Student: A phenylalanine, with its flat, greasy ring, sits in a helix at the site we are studying on YigI, a medium/long-chain acyl-CoA thioesterase.

The target's sequence is: MLDPQISERINASFGRQKLMQFYGATIEHIGKGTITISVPPTDFLLRTSGIFHGGVIAAMADTAGGYAATTLSPEDISFLTIEFKINFLRQAKGEKLIAKATVLKGGATITVVQTDLFTLNNHQETQVATSLITLIKASR

The starting nanobody is: QLQLVESGGGLVQAGGSMRLSCAASRNIEQYALGWHRQAPGKQRELVAKIVFDLSLYADSVKGRFTISRDNTKNTVYLQMNSLKVEDTAVYYCAAKEGGKPEVYWGQGTQVTVSS

Co-folded model of the target and the binder:
Amino acid sequence: MLDPQISERINASFGRQKLMQFYGATIEHIGKGTITISVPPTDFLLRTSGIFHGGVIAAMADTAGGYAATTLSPEDISFLTIEFKINFLRQAKGEKLIAKATVLKGGATITVVQTDLFTLNNHQETQVATSLITLIKASR
Amino acid sequence: QLQLVESGGGLVQAGGSMRLSCAASRNIEQYALGWHRQAPGKQRELVAKIVFDLSLYADSVKGRFTISRDNTKNTVYLQMNSLKVEDTAVYYCAAKEGGKPEVYWGQGTQVTVSS
Repeated sequence: MLDPQISERINASFGRQKLMQFYGATIEHIGKGTITISVPPTDFLLRTSGIFHGGVIAAMADTAGGYAATTLSPEDISFLTIEFKINFLRQAKGEKLIAKATVLKGGATITVVQTDLFTLNNHQETQVATSLITLIKASR
Repeated sequence: QLQLVESGGGLVQAGGSMRLSCAASRNIEQYALGWHRQAPGKQRELVAKIVFDLSLYADSVKGRFTISRDNTKNTVYLQMNSLKVEDTAVYYCAAKEGGKPEVYWGQGTQVTVSS
């Protein structure tokens, strides 16, 4: 069960993050080693075809990954991405882009997170990307 | 609950200028703020958005409209210059706190541009 103080810290940090605020991002869920965030299909996030830009998908994956790692830290520690791979699986068209991050391994120095990304249509999620993110702890 | 009240709308001739104001009931520093508009028979569309020191504009208003805010007065502004008949719409102020799902809306103010 996630400590409420950790959850409050993450909500405050996320709410001040300029990129996610500009995207109009929302935290859907925070748990121990997990976070789910989403963005609406606002026009500037989309290609002319109406699909989400790959860079937006990648930014969501990376951001969710960092915060998922943060849920495992009782202290206010920053995590920095040192390696990131994403596979785009389907065109990301939908009413919402959702990033679901889960920590796979939280070591003393190295944390590995998987973030899967989905679009929502008619209450059904379609997976559009999967990513693996390696992070290190940094001084606050 | 955050409350938003727009003012400054009215009738203006094409080529003219108008400034809209939106007063917030409390501090707005942590909010993404924006102006939307809805012309008769059309869907509400984003006109301008300001998040901290970053601003975004719809293509149709770039170079003519400027969004700004004064956090000490809890007020967001839309300066509209070189107005066109197609700018006629009800203009709505909107605010969203970062990370939260809720979007707060004002009641709207009518802008009518006559030829």

How should I read the comparisons?

Tutor: The structures and binding outcomes are all computational estimates, and none has been measured. Each round mutates the running best, initially the starting nanobody, and is compared with it. Numbering is sequential along each chain, with no antibody scheme.

Student: What happens with Glu29→Asp in CDR1 and Lys96→Arg in CDR3?

Tutor: The predicted effect is negative, so the start remains the running best. Both mutations preserve charge while changing side-chain shape. Neither design can be placed reliably on the target, so contacts offer no explanation.

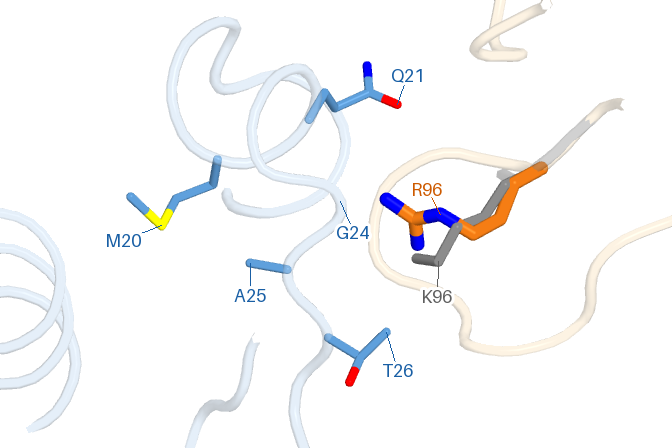
Lys96→Arg is shown with the old side chain gray, the new one orange, and target residues including Gly24, Ala25 and Thr26 blue. Only one of the repeated predictions is pictured each time, with dashes for its possible hydrogen bonds; some don't hold up in repeat predictions, and the text doesn't count them.

Student: And Gly98→Asn, also in CDR3?

Tutor: It is expected to reduce affinity and is dropped. Glycine allows backbone shapes that other residues resist, which may matter here, but the binding position is uncertain both before and after.

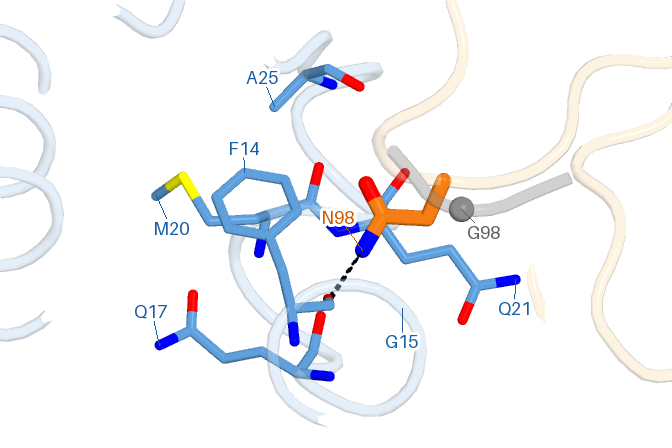
Gly98→Asn appears with target residues including Phe14, Gly15 and Gln21.

Student: What about Lys96→Asn alone?

Tutor: The predicted effect is negative, and Lys96 stays. Asparagine gives up lysine's reach and positive charge, although without a dependable model of either complex, no particular contact can be blamed.

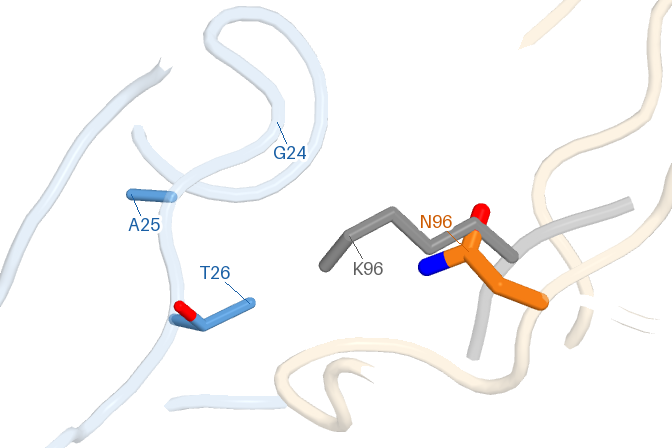
Lys96→Asn is drawn with the target's Gly24, Ala25 and Thr26.

Student: How does Phe52→Tyr in CDR2 fare?

Tutor: It is expected to enhance affinity and joins the running best. The nanobody now has a credible placement, with Tyr52 resting against the target's helical residues Lys18 and Gln21. Tyrosine adds a hydroxyl to the ring, and a more polar side chain plausibly suits those polar neighbours.

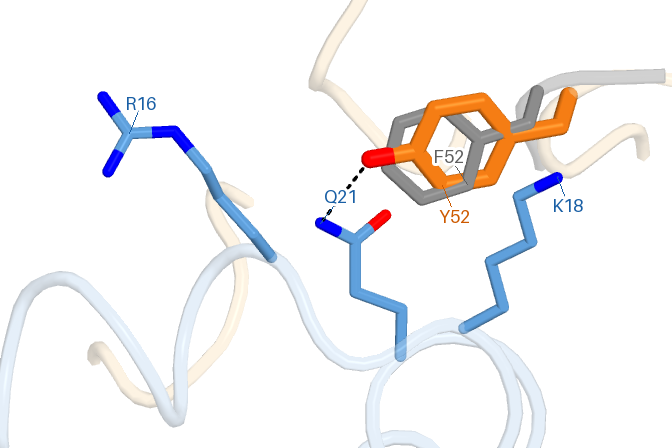
Phe52→Tyr is shown with the target's Arg16, Lys18 and Gln21.

Student: Suppose Tyr52→His comes with Lys100→Tyr in CDR3.

Tutor: Together they have a negative predicted effect, and neither is kept. Beforehand, Tyr52 lies against the target's Lys18 and Gln21, while the binder's Lys100 only grazes target Thr26. Afterwards the placement is uncertain, and the two mutations' contributions cannot be separated.

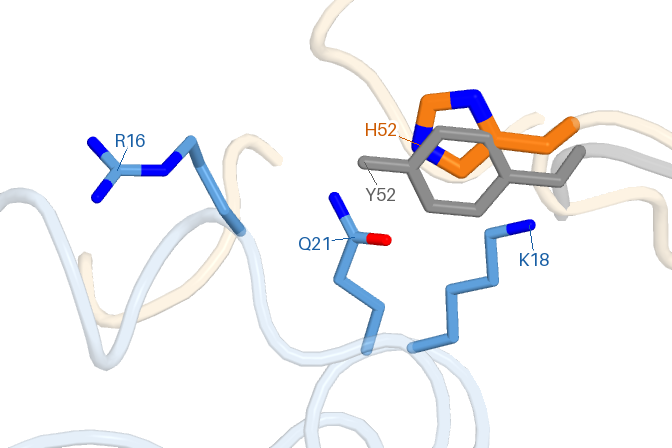
Tyr52→His appears with Arg16, Lys18 and Gln21 of the target.

Student: What about Tyr52→Ile with Lys96→Phe?

Tutor: That pair is expected to reduce affinity sharply, so the running best stands. In it, the binder's Lys96 donates a hydrogen bond to the backbone of target Ala25, which a phenylalanine side chain cannot do. Isoleucine also puts a purely greasy group where Tyr52 meets the target's Lys18 and Gln21. Either could contribute, and the variant has no trustworthy placement.

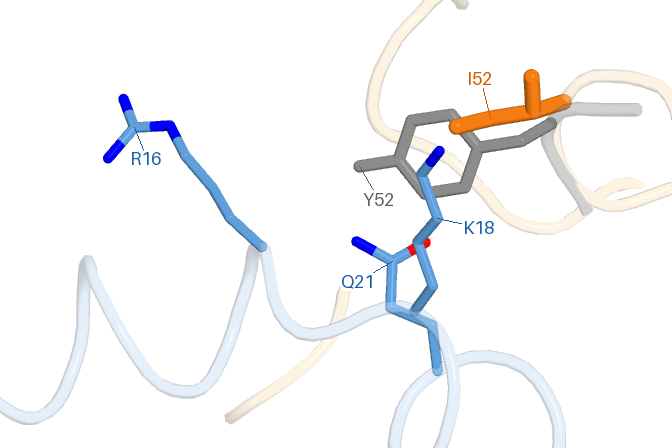
Tyr52→Ile is laid onto the earlier design's pose, with target Arg16, Lys18 and Gln21.

Student: What does Lys49→Glu do in CDR2?

Tutor: Its predicted effect is strongly negative, and Lys49 is retained. The lysine hydrogen-bonds to the backbone of target Phe22, the helical phenylalanine you mention. A backbone carbonyl needs a donor, and glutamate offers only acceptors and a negative charge. That may be why the model no longer settles on a binding position.

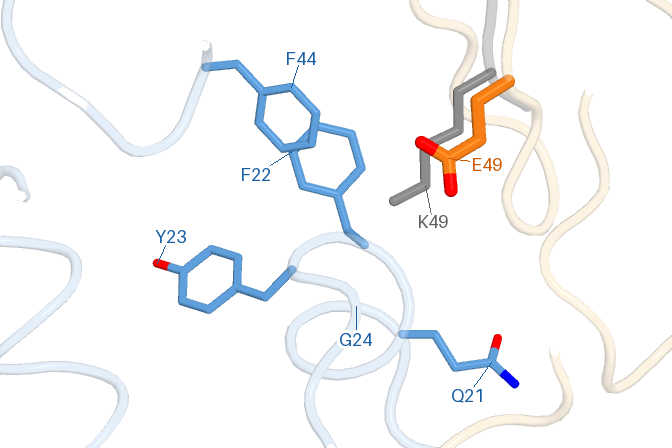
Lys49→Glu is drawn with target residues including Gln21, Phe22 and Phe44.

Student: And Pro101→Thr in CDR3?

Tutor: It is expected to reduce affinity, so proline stays. Pro101 sits against Thr26 on a target strand, whereas the threonine variant cannot be placed with confidence. Proline restricts the backbone, so it may help shape the loop as well as supply a contact.

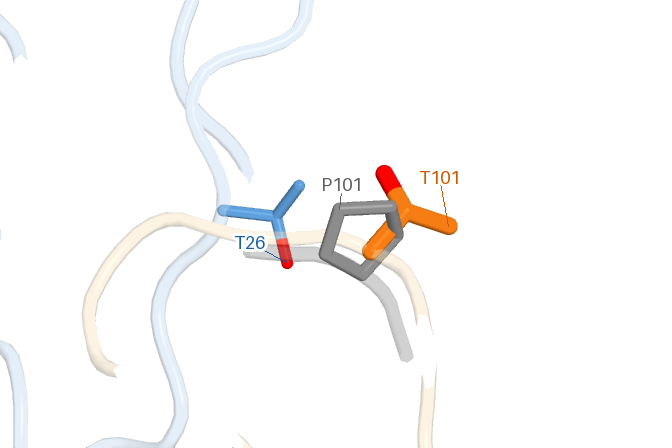
Pro101→Thr is shown with the target's Thr26.

Student: How about Ala32→His in CDR1 together with Gly98→Leu?

Tutor: The predicted effect is strongly negative, and both are discarded. The binder's Ala32 just brushes target Gln21, and its Gly98 lightly touches target Gly15 and Gln21. Light contact need not mean spare room, and larger side chains may crowd the helix. That is only an inference, since the variant's placement is unreliable.

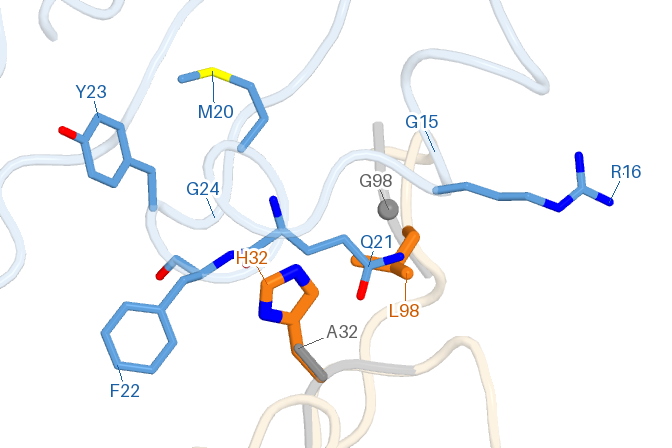
Ala32→His and Gly98→Leu are laid onto the earlier design's pose, with target residues including Gly15, Gln21 and Phe22.

Student: What if Gly98→Leu is paired with Gly99→Tyr?

Tutor: This round is expected to reduce affinity greatly, leaving the running best unchanged. The binder's Gly99 forms backbone-to-backbone hydrogen bonds with target Ala25 and Ile27, right beside the light contacts of Gly98. Such pairing brings the chains close, and two bulky side chains could obstruct it. No convincing arrangement emerges for the variant.

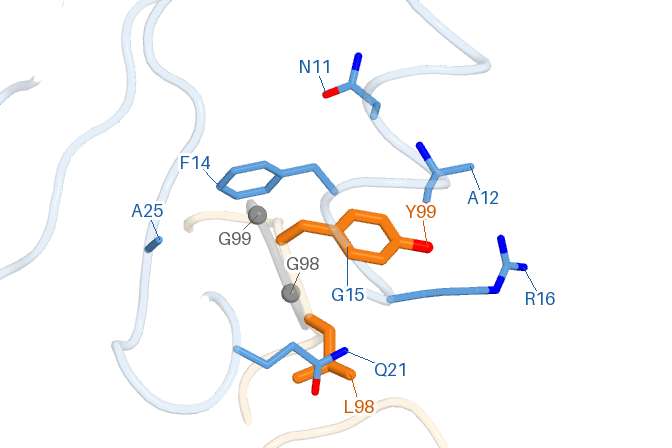
Gly99→Tyr and Gly98→Leu are laid onto the earlier design's pose, with target residues including Phe14, Gly15, Gln21 and Ala25.

Student: What comes of Leu54→Asp and Leu56→Trp, both in CDR2?

Tutor: The predicted effect is strongly positive, and both enter the running best. Leu54 lies against target Phe22; Asp54 keeps that contact and adds a salt bridge to target Lys18. Trp56, like the leucine before it, meets the target's Phe22 and Phe44, but its broad ring probably covers that aromatic pair better.

Elsewhere, the binder's Lys49 gains a hydrogen bond to the backbone of target Gln21 and contact with Phe22, and its Val51 now meets target Lys18. A backbone hydrogen bond from binder Gln30 to target Gln21 is lost. Because the mutations arrive together, neither earns the credit alone.

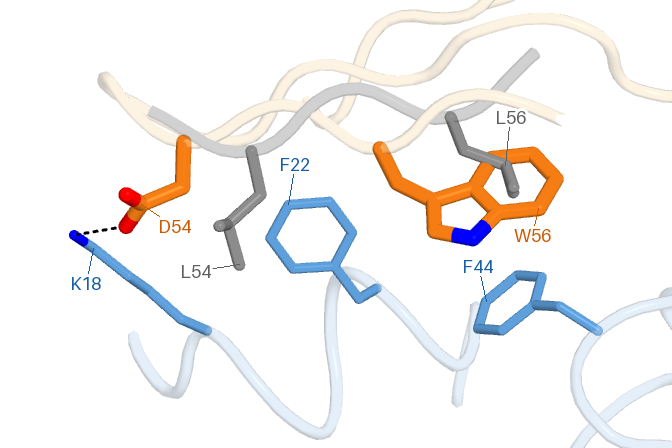
Leu56→Trp and Leu54→Asp appear with the target's Lys18, Phe22 and Phe44.

Student: What does Tyr52→Gln do on that background?

Tutor: It is expected to enhance affinity and is carried forward. By this stage Tyr52 rests only against target Lys18. Glutamine preserves that contact and adds a hydrogen bond to target Gln21, suggesting that a flexible amide suits this polar spot better than a ring does.

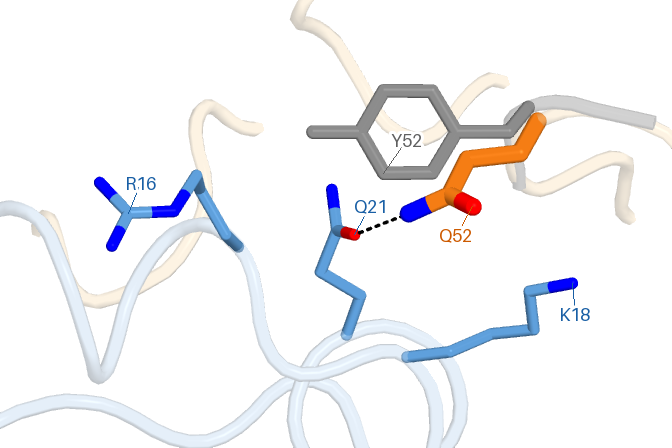
Tyr52→Gln is drawn with the target's Arg16, Lys18 and Gln21.

Student: And Gln30→Asn in CDR1 with Gly98→Leu?

Tutor: Their predicted effect is strongly negative, so neither is adopted. The binder's Gln30 only skims target Gln21, as its Gly98 does target Gly15 and Gln21, and the variant lacks a dependable placement. Every round containing Gly98→Leu so far fares much worse, which casts suspicion on leucine, but none tests it alone.

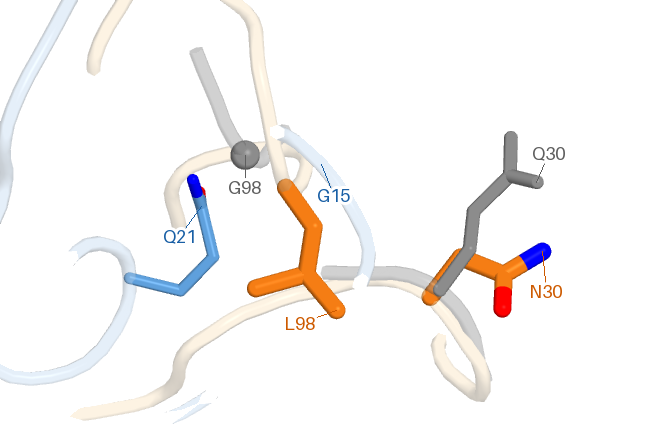
Gly98→Leu and Gln30→Asn are shown with the target's Gly15 and Gln21.

Student: How do Gln52→Asp and Pro101→Tyr compare with the running best?

Tutor: They are expected to reduce affinity and are set aside. Asp52 still touches target Lys18 but loses the hydrogen bond to Gln21, perhaps because it is shorter, and no salt bridge appears despite its charge. Tyr101 keeps proline's contact with target Thr26, yet the binder's Lys96 loses its bond to the backbone of target Ala25. Either loss could matter.

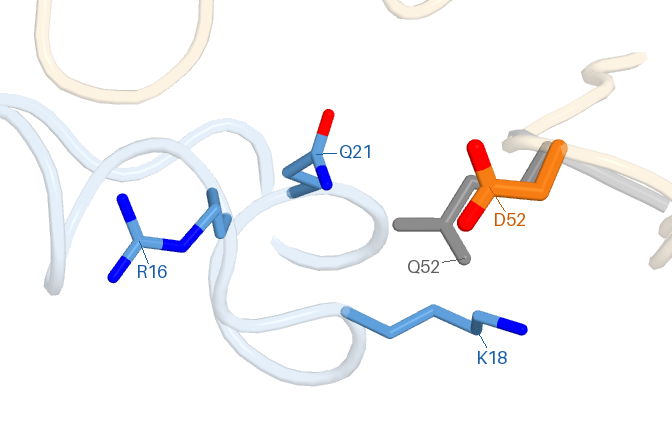
Gln52→Asp appears with the target's Arg16, Lys18 and Gln21.

Student: What about Gly99→Val by itself?

Tutor: A large negative effect is predicted, and glycine stays. Gly99 pairs with the backbone of target Ala25 and Ile27, while the valine variant has no reliable binding position. Valine has the same backbone bonding groups, so its branched side chain or narrower range of backbone shapes is the likely obstacle.

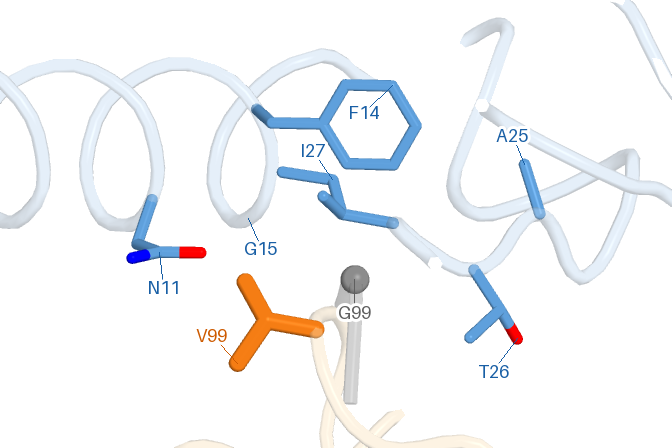
Gly99→Val is drawn with target residues including Ala25, Thr26 and Ile27.

Student: What happens with Val51→Thr in CDR2?

Tutor: It is expected to reduce affinity markedly, so valine is kept. Val51 nestles against the target's Lys18, Gln21 and Phe22, and threonine loses the Lys18 contact. The binder's Gln52 also loses its contact with Lys18 and its hydrogen bond to Gln21, and Asp54 loses its salt bridge. Swapping a methyl for a hydroxyl hardly changes size, so valine's nonpolar surface may be what seats the neighbouring polar contacts.

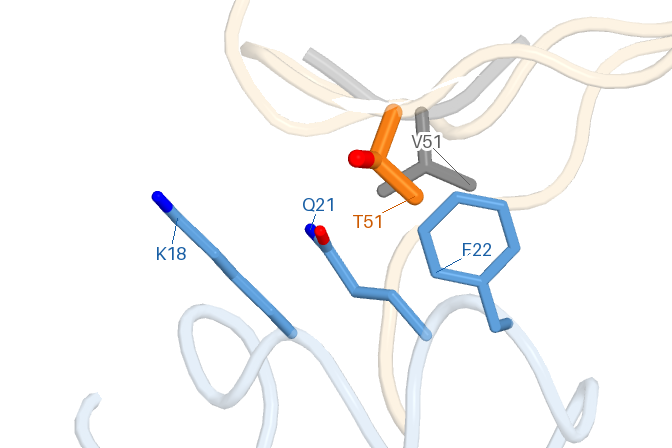
Val51→Thr is shown with the target's Lys18, Gln21 and Phe22.

Student: And Gly98→Pro?

Tutor: The predicted effect is strongly negative, and the running best holds. Gly98 makes only glancing contact with target Gly15 and Gln21, which hardly explains why the proline variant cannot be placed reliably. Taken with the asparagine and leucine variants, it suggests that the loop needs glycine's small size or backbone freedom.

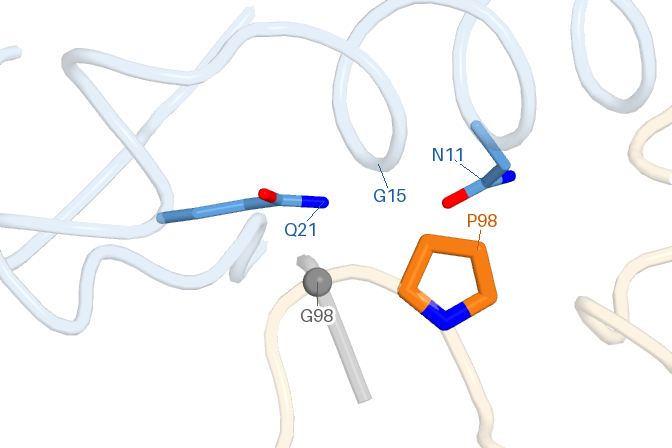
Gly98→Pro appears with the target's Asn11, Gly15 and Gln21.

Student: Which design comes out best overall?

Tutor: The one carrying Phe52→Gln, reached through tyrosine, along with Leu54→Asp and Leu56→Trp. Its predicted improvement over the start is large, though the modelled interface is only moderately confident.

Its sequence is: QLQLVESGGGLVQAGGSMRLSCAASRNIEQYALGWHRQAPGKQRELVAKIVQDDSWYADSVKGRFTISRDNTKNTVYLQMNSLKVEDTAVYYCAAKEGGKPEVYWGQGTQVTVSS

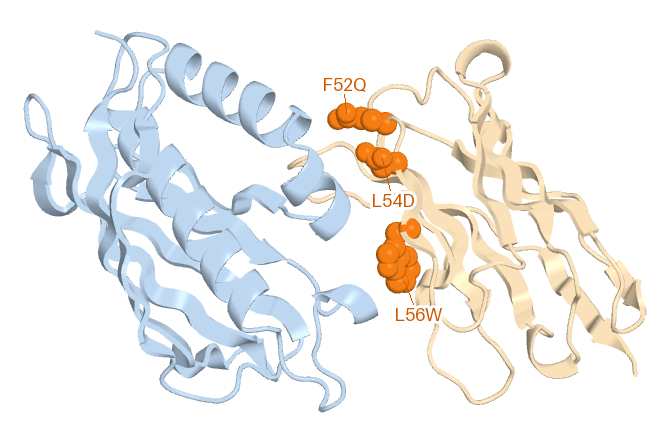
The whole final complex is shown with the target pale blue, the binder pale orange, and side chains that differ from the start as orange spheres.

Student: So what does this target want from a binder?

Tutor: The predictions favor a CDR2 built around the target's Phe22. Nonpolar Val51 lies against it, and a large aromatic, Trp56, spans it and target Phe44. An acid, Asp54, pairs with target Lys18, though its benefit is seen only together with Trp56. An amide, Gln52, bonds to target Gln21, and a long donor, Lys49, reaches the backbone of target Gln21 and Phe22.

In CDR3, they favor glycines at 98 and 99, the latter pairing with the backbone of target Ala25 and Ile27. They also favor Lys96, which bonds to the target's Ala25 backbone and to Thr26, and Pro101 resting against that same threonine.

They argue against adding bulk or rigidity at those glycines, reversing the charge at binder position 49, making position 51 polar, or replacing Lys96 or Pro101. Even a residue with little contact, or a swap of nearly equal size, can matter greatly to predicted affinity.